The target was a DUF4351 domain-containing protein from Actinomadura.

Target sequence: MKTESRWYSETANAWIAEGEIKGEIRILFRILANRGIELTEEQRRRIDECMDPELVEAWADRALTVSTADELFA

Starting antibody Fv, numbered sequentially along each chain: VH: EVQLVESGGGLVQPGGSLRLSCAASGFTSEYAYYHWVRQAPGKGLEWVASIRVYRGDTYYADSVKGRFTISADTSKNTAYLQMNSLRAEDTAVYYCARLDLDLSLFRRLSYWGQGTLVTVSS VL: DIQMTQSPSSLSASVGDRVTITCRASQSIGNRLAWYQQKPGKAPKLLIYSASILYSGVPSRFSGSRSGTDFTLTISSLQPEDFATYYCQQFYYSSGQYGTFGQGTKVEIK

A model of the two together, with the target as the first chain:
Amino acid sequence: MKTESRWYSETANAWIAEGEIKGEIRILFRILANRGIELTEEQRRRIDECMDPELVEAWADRALTVSTADELFA
Amino acid sequence: EVQLVESGGGLVQPGGSLRLSCAASGFTSEYAYYHWVRQAPGKGLEWVASIRVYRGDTYYADSVKGRFTISADTSKNTAYLQMNSLRAEDTAVYYCARLDLDLSLFRRLSYWGQGTLVTVSS
Amino acid sequence: DIQMTQSPSSLSASVGDRVTITCRASQSIGNRLAWYQQKPGKAPKLLIYSASILYSGVPSRFSGSRSGTDFTLTISSLQPEDFATYYCQQFYYSSGQYGTFGQGTKVEIK
């Protein structure tokens, strides 16, 4: 298993190669976690599989103000 | 039933100004982009300007920076393109396009108007 | 600026042919690319977004793919209604440029 520092460096390089959508998803999850918003496993999976960066950015914007996961997807 | 209707095109002298409008109806999402895309006679599509409505950030093609301003009025569901210092090479059909982001259904919806003609000629 | 180099500029094909159109981005744009179809006198129609996602209502004979900065639109079996001009468009706005198009590919009947 790679070290956490090496894992992060390799992950950042993959995000650069993939045009940053995985980085945007990571930021979205950090916002939700910091605001104490719990996702179901299904909701997390659907976001994690999203390939549309404009959708991810819109969720991130909404995540700044909602109180629940249901409101994120309303 | 979503519709986009462009207006404000016409004939203008070089150095003149026009303001294009793109009136949107039937939309419910605040998570949207407006785009202006132009097409000169017999030529390809050229992106002009974009606005991300929910954050207000704007983007311009180098050919129009400093002369054109995109804006949106969410209360009227309308986007605008203020075109100043017009040149002959700005002659084109100007399309308004709107991208809606459906956060509940995990998809985007793409809509285009039918275009408005701008002719810049002496 | 991000330049989108589209090829070929035109092609002739018969109904039933497999057609391939390519776009190359001048820098990495990830999957931030869309494909459009335009017929004379009409507004463009979205076919593919995010490089490979088929827009709702678009026939499954259309597909998109990416290899690095090279993007491909494929029509697996050309139909009479597919004779049109096709454009790619990038959405990589973090570079300060958003929405530049390739120069287009006209698909004509042979």

All structures and mutation effects came from computational prediction, not from measurement.

## Step 1: Heavy 103

Heavy L103→Y replaced a leucine that lay against target A58, W59 and R62 and made a backbone hydrogen bond to W59. The modelled interface deteriorated. No reliable pose emerged, but the ring may have been too bulky for this site.

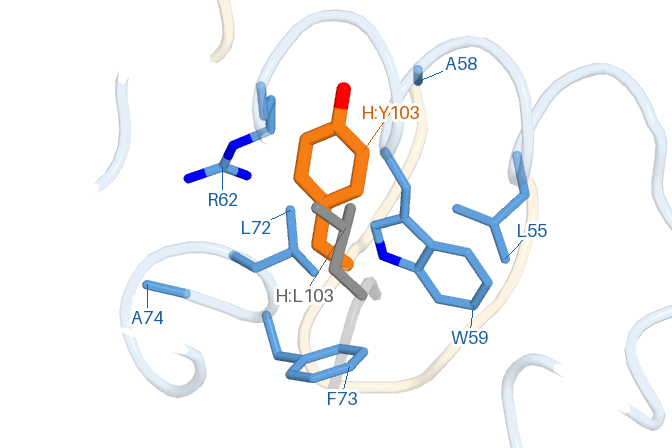
Heavy L103→Y near target A58, W59 and R62, with the old side chain gray, the new one orange and target residues blue. Each close-up shows one of several predicted models, with close polar atoms joined by dashes; the text goes by what most predictions agree on, which may be fewer bonds.

## Step 2: Heavy 101 and 106, light 92

Heavy L101→F + heavy F106→Q + light Y92→K altered contacts with target E54 and L55, with R46, W59 and F73, and marginally with G19, respectively. The variant ranked lower and could not be placed confidently. Losing the heavy 106 ring was one plausible cause.

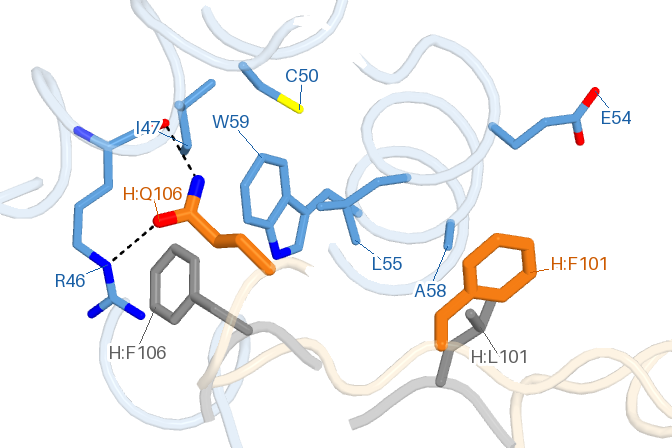
Heavy L101→F + heavy F106→Q near target R46, E54, L55 and W59.

## Step 3: Heavy 106

Heavy F106→W enlarged the ring facing target R46, W59 and F73. The ranking hardly moved, and the starting design remained the current lead. Tryptophan kept those partners and heavy L103 reached target L55, suggesting room for a larger ring but little reward.

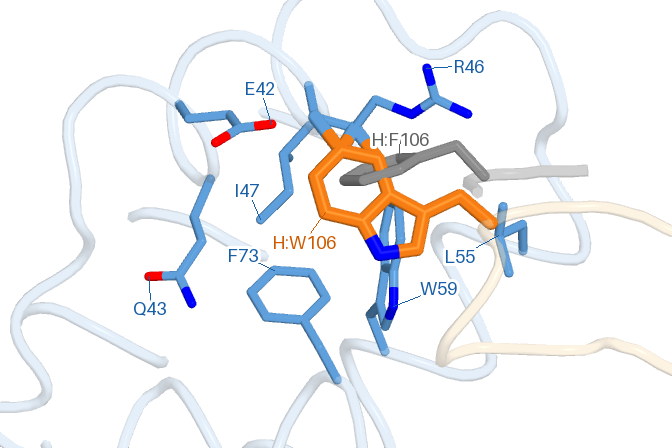
Heavy F106→W beside target R46, W59 and F73.

## Step 4: Heavy 104 and 105, light 31

Next came heavy S104→G + heavy L105→K + light N31→Y. The serine had grazed target F73 and A74, the leucine had no stable partner, and the asparagine had hydrogen-bonded to the target M51 backbone. The modelled interface improved, and this became the current lead.

Light Y31 rested against target M51, while heavy G104 and K105 brushed target F73 and R46, respectively. Aromatic packing on methionine may have helped, as may glycine's backbone freedom.

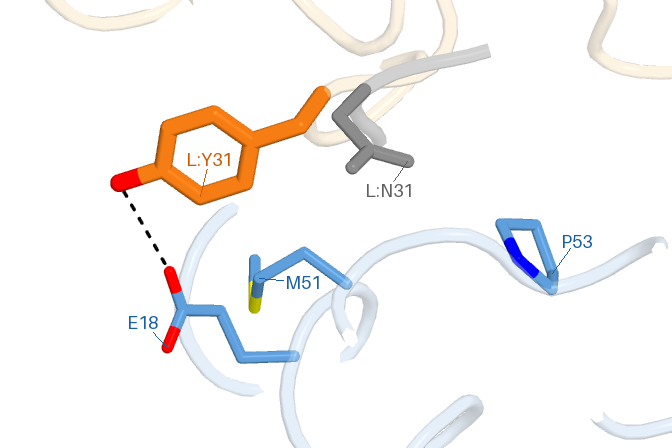
Light N31→Y near target M51 and P53.

## Step 5: Heavy 101, 103 and 106

Heavy L101→V + heavy L103→E + heavy F106→D changed three CDR-H3 residues covering the target surface around L55, W59 and F73. The calculation strongly disfavored them and gave no dependable pose. Burying carboxylates on a hydrophobic patch was probably costly, despite nearby target arginines.

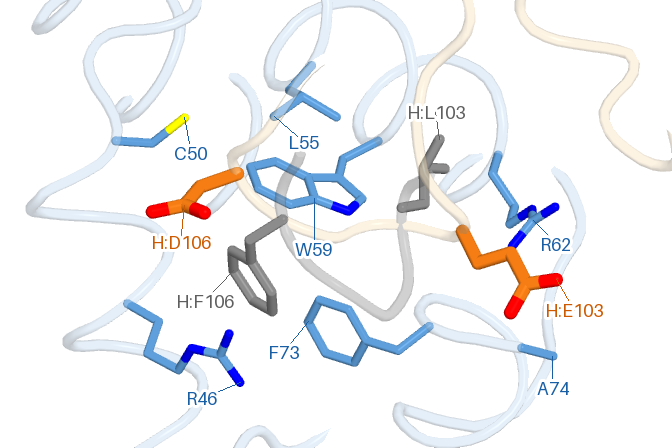
Heavy L103→E + heavy F106→D overlaid on the earlier pose, near target R46, W59 and R62.

## Step 6: Heavy 101, light 31 and 91

Heavy L101→R + light Y31→S + light F91→Y replaced the leucine on target E54 and L55, the tyrosine on target M51 and a phenylalanine skimming target E54. The variant came out far behind in the prediction, its placement uncertain. Arginine may have fitted poorly despite the neighboring acid, and serine offered little packing surface.

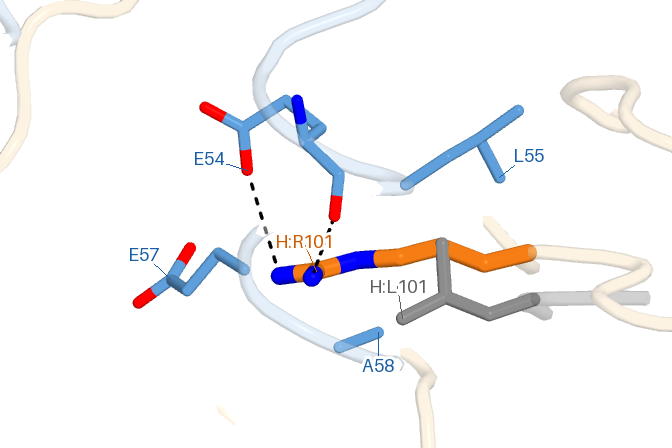
Heavy L101→R near target E54, L55 and A58.

## Step 7: Heavy 54

Heavy Y54→D removed a ring lying on target A58 and D61. The modelled interaction got weaker. Aspartate found no lasting partner, perhaps repelled by the acidic surface. Heavy R52 gained a salt bridge to target D61, but heavy Y31 lost its hold on that residue, and light Y93 lost a hydrogen bond to target E57.

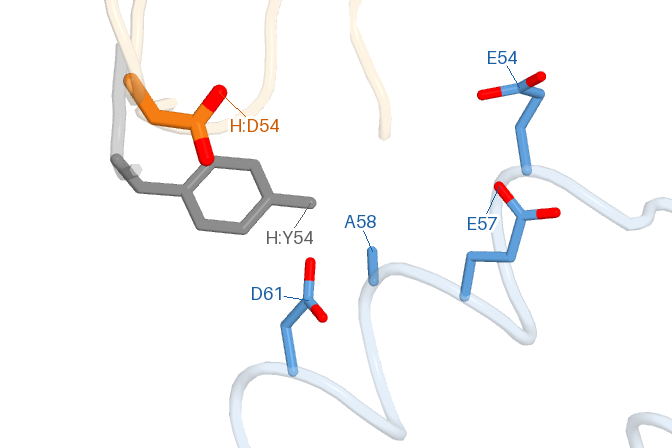
Heavy Y54→D near target E57, A58 and D61.

## Step 8: Heavy 106, 109 and 110

Heavy F106→Y + heavy L109→S + heavy S110→E changed the ring on target R46, I47, W59 and F73, along with two residues lacking consistent contacts. The calculation favored the combination, which became the current lead.

Tyrosine kept all those partners except I47, and light S50 regained a hydrogen bond to the target M51 backbone. A ring with a polar tip may suit this partly charged site, although its effect was not isolated.

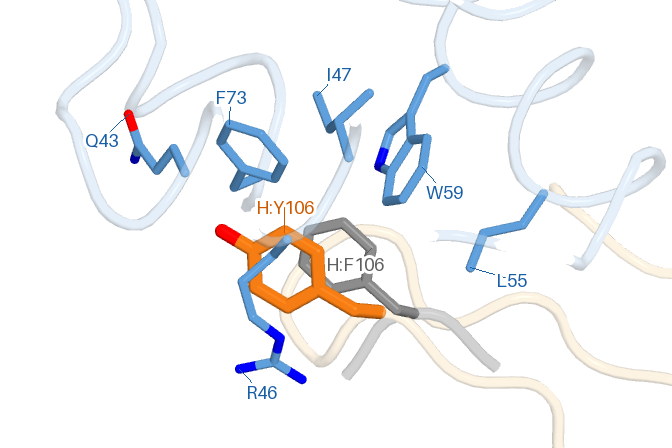
Heavy F106→Y beside target R46, W59 and F73.

## Step 9: Heavy 55 and 103, light 32

Heavy R55→P + heavy L103→N + light R32→K affected, respectively, faint contacts with target E57 and D61, packing around W59, and packing on P53. The modelled interface deteriorated sharply, leaving no trustworthy pose. Asparagine probably matched the leucine site poorly, and proline may have distorted CDR-H2.

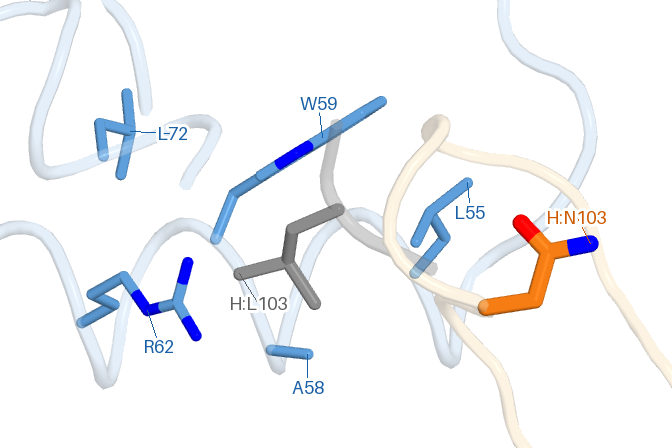
Heavy L103→N overlaid on the earlier pose, near target A58, W59 and R62.

## Step 10: Heavy 31 and 103, light 32

In heavy Y31→I + heavy L103→R + light R32→W, the outgoing tyrosine had covered target A58, D61 and R62 and hydrogen-bonded to D61. The leucine had sat against target W59, and the arginine against P53. The variant ranked far lower, with its pose unresolved. A positive charge beside target R62 was one likely liability.

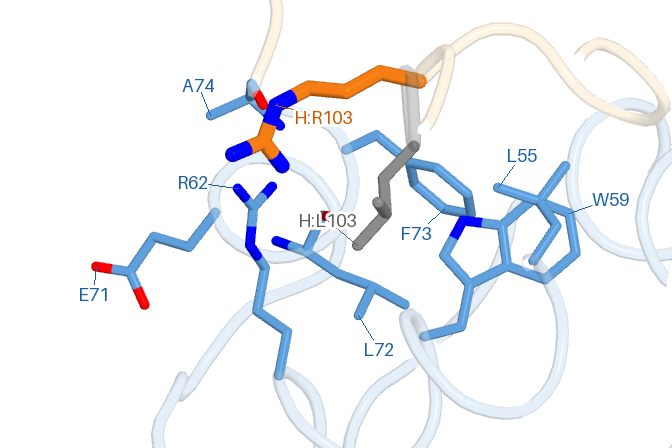
Heavy L103→R overlaid on the earlier pose, near target W59, R62 and L72.

## Step 11: Heavy 104

Heavy G104→S restored the original serine where glycine only grazed target F73. The modelled interaction became much weaker. Serine made the same glancing contact, but heavy Y31 lost its packing and hydrogen bond with target D61. This reversion isolated a benefit of glycine, which perhaps allowed a loop shape that seated the rest of the interface.

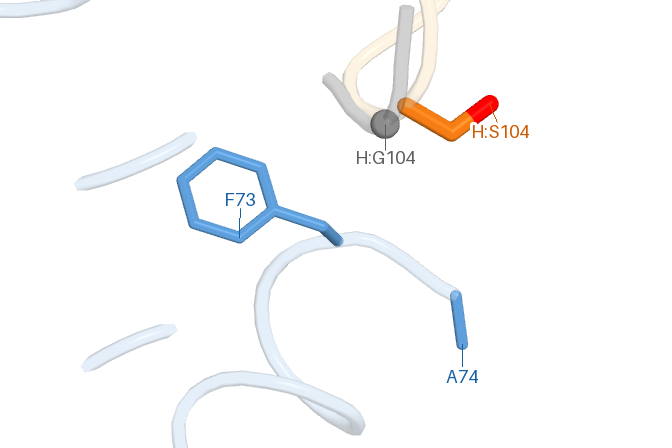
Heavy G104→S beside target F73 and A74.

## Step 12: Heavy 103 and 106, light 30

Heavy L103→G + heavy Y106→N + light G30→K replaced both side chains on target W59, plus a glycine without a regular partner. The variant was heavily disfavored by the calculation. No clear pose formed, plausibly because so much hydrophobic surface had been removed.

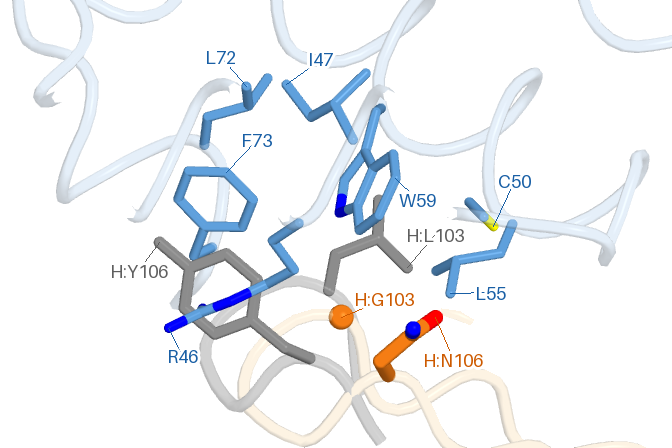
Heavy L103→G + heavy Y106→N near target R46, W59 and F73.

## Step 13: Heavy 31 and 55, light 32

Heavy Y31→F + heavy R55→L + light R32→K changed the tyrosine bonded to target D61, an arginine brushing target E57 and D61, and another on target P53. The design fell far behind in the prediction.

Phenylalanine kept target A58 and R62 but lost D61, which leucine scarcely reached. Lysine held target P53 and formed a salt bridge with E57. The missing hydroxyl was a reasonable suspect, though never tested alone.

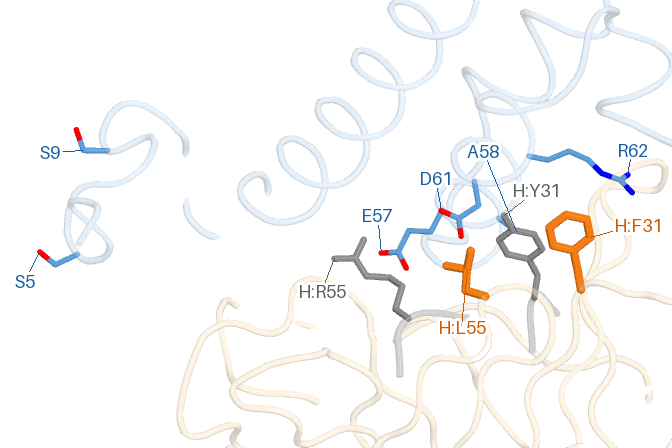
Heavy Y31→F + heavy R55→L near target E57, D61 and R62.

## Step 14: Light 92

Light Y92→F took the hydroxyl from a ring resting on target A17. The modelled interface was essentially unchanged in quality, so the current lead stayed. Phenylalanine merely skimmed target G19, suggesting that the earlier contact contributed little.

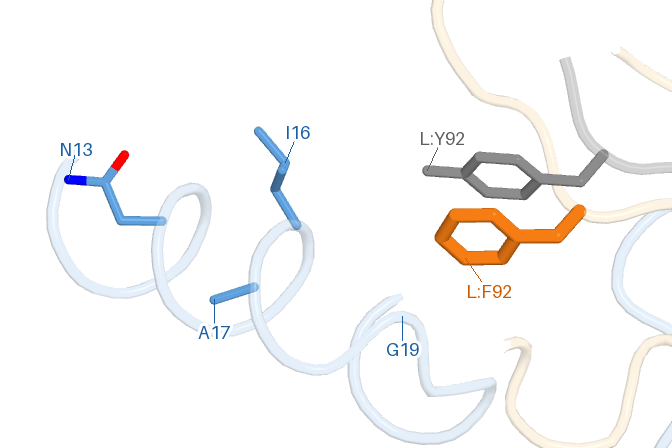
Light Y92→F near target A17 and G19.

## Step 15: Light 32

Light R32→V shortened a side chain lying against target P53. The variant ranked higher and became the current lead. Valine preserved that contact, and heavy R55 gained a salt bridge to target D61. A compact nonpolar group apparently sufficed against proline, perhaps avoiding the cost of immobilizing arginine.

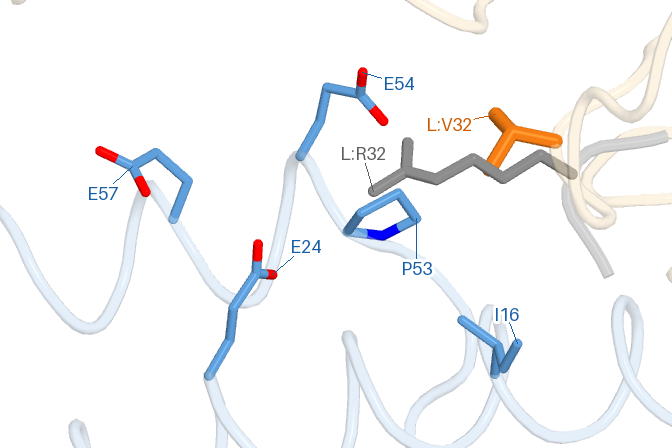
Light R32→V near target P53, E54 and E57.

## Step 16: Heavy 31 and 54, light 31

Heavy Y31→P + heavy Y54→F + light Y31→K replaced two tyrosines on target A58 and D61 and a third on target M51. The modelled interaction weakened.

Neither new heavy residue held a stable contact, and lysine only brushed target A17. Heavy L103 lost target L55 and light S50 lost its hydrogen bond, although heavy R52 paired with target D61. The combined loss of tyrosine contacts probably outweighed that gain.

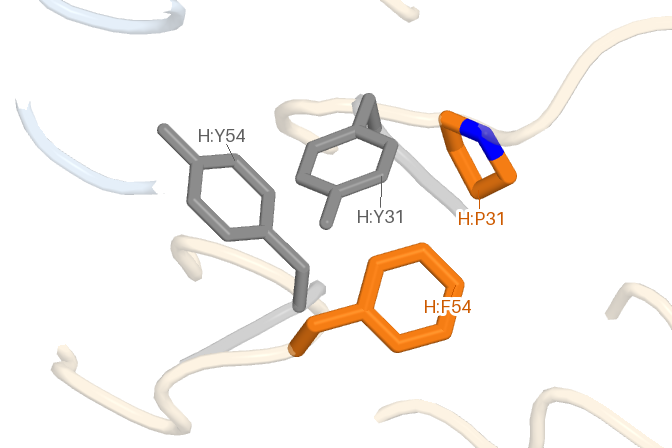
Heavy Y31→P + heavy Y54→F, with the old binder overlaid on the new pose.

## The resulting design

The best design came from step 15 and ranked far above the start, with a confidently predicted interface. It carried heavy S104→G + L105→K + F106→Y + L109→S + S110→E and light N31→Y + R32→V.

Final sequence: VH: EVQLVESGGGLVQPGGSLRLSCAASGFTSEYAYYHWVRQAPGKGLEWVASIRVYRGDTYYADSVKGRFTISADTSKNTAYLQMNSLRAEDTAVYYCARLDLDLGKYRRSEYWGQGTLVTVSS VL: DIQMTQSPSSLSASVGDRVTITCRASQSIGYVLAWYQQKPGKAPKLLIYSASILYSGVPSRFSGSRSGTDFTLTISSLQPEDFATYYCQQFYYSSGQYGTFGQGTKVEIK

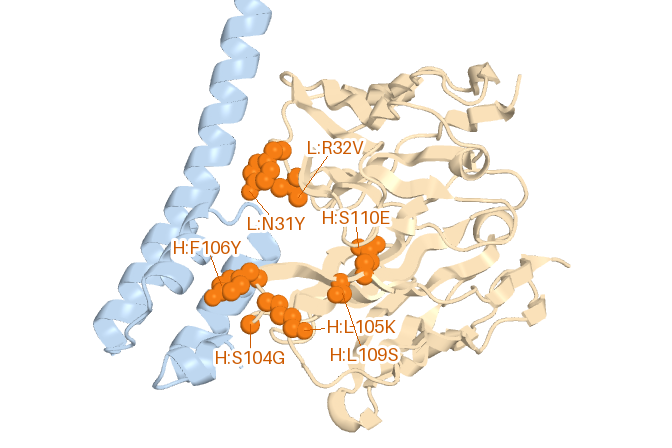
The final complex, with the target pale blue, the binder pale orange and side chains that differ from the start as orange spheres.

The predictions favored hydrophobic coverage of target L55, W59 and F73, using leucines at heavy 101 and 103 and an aromatic ring at heavy 106, with glycine at heavy 104. They also favored tyrosines at heavy 31 and 54 against target A58 and D61, and valine at light 32 against target P53. In the best model, light Y31 and S50 held target M51, while heavy R52, R55 and R108 paired with the target's acidic E57, D61, and D52 and E54, respectively.

The calculations argued against tyrosine at heavy 103, serine at heavy 104 and aspartate at heavy 54. Combined mutations suggested, less directly, avoiding charged or small polar residues at heavy 101, 103 and 106, and preserving the heavy Y31 hydroxyl that reached target D61.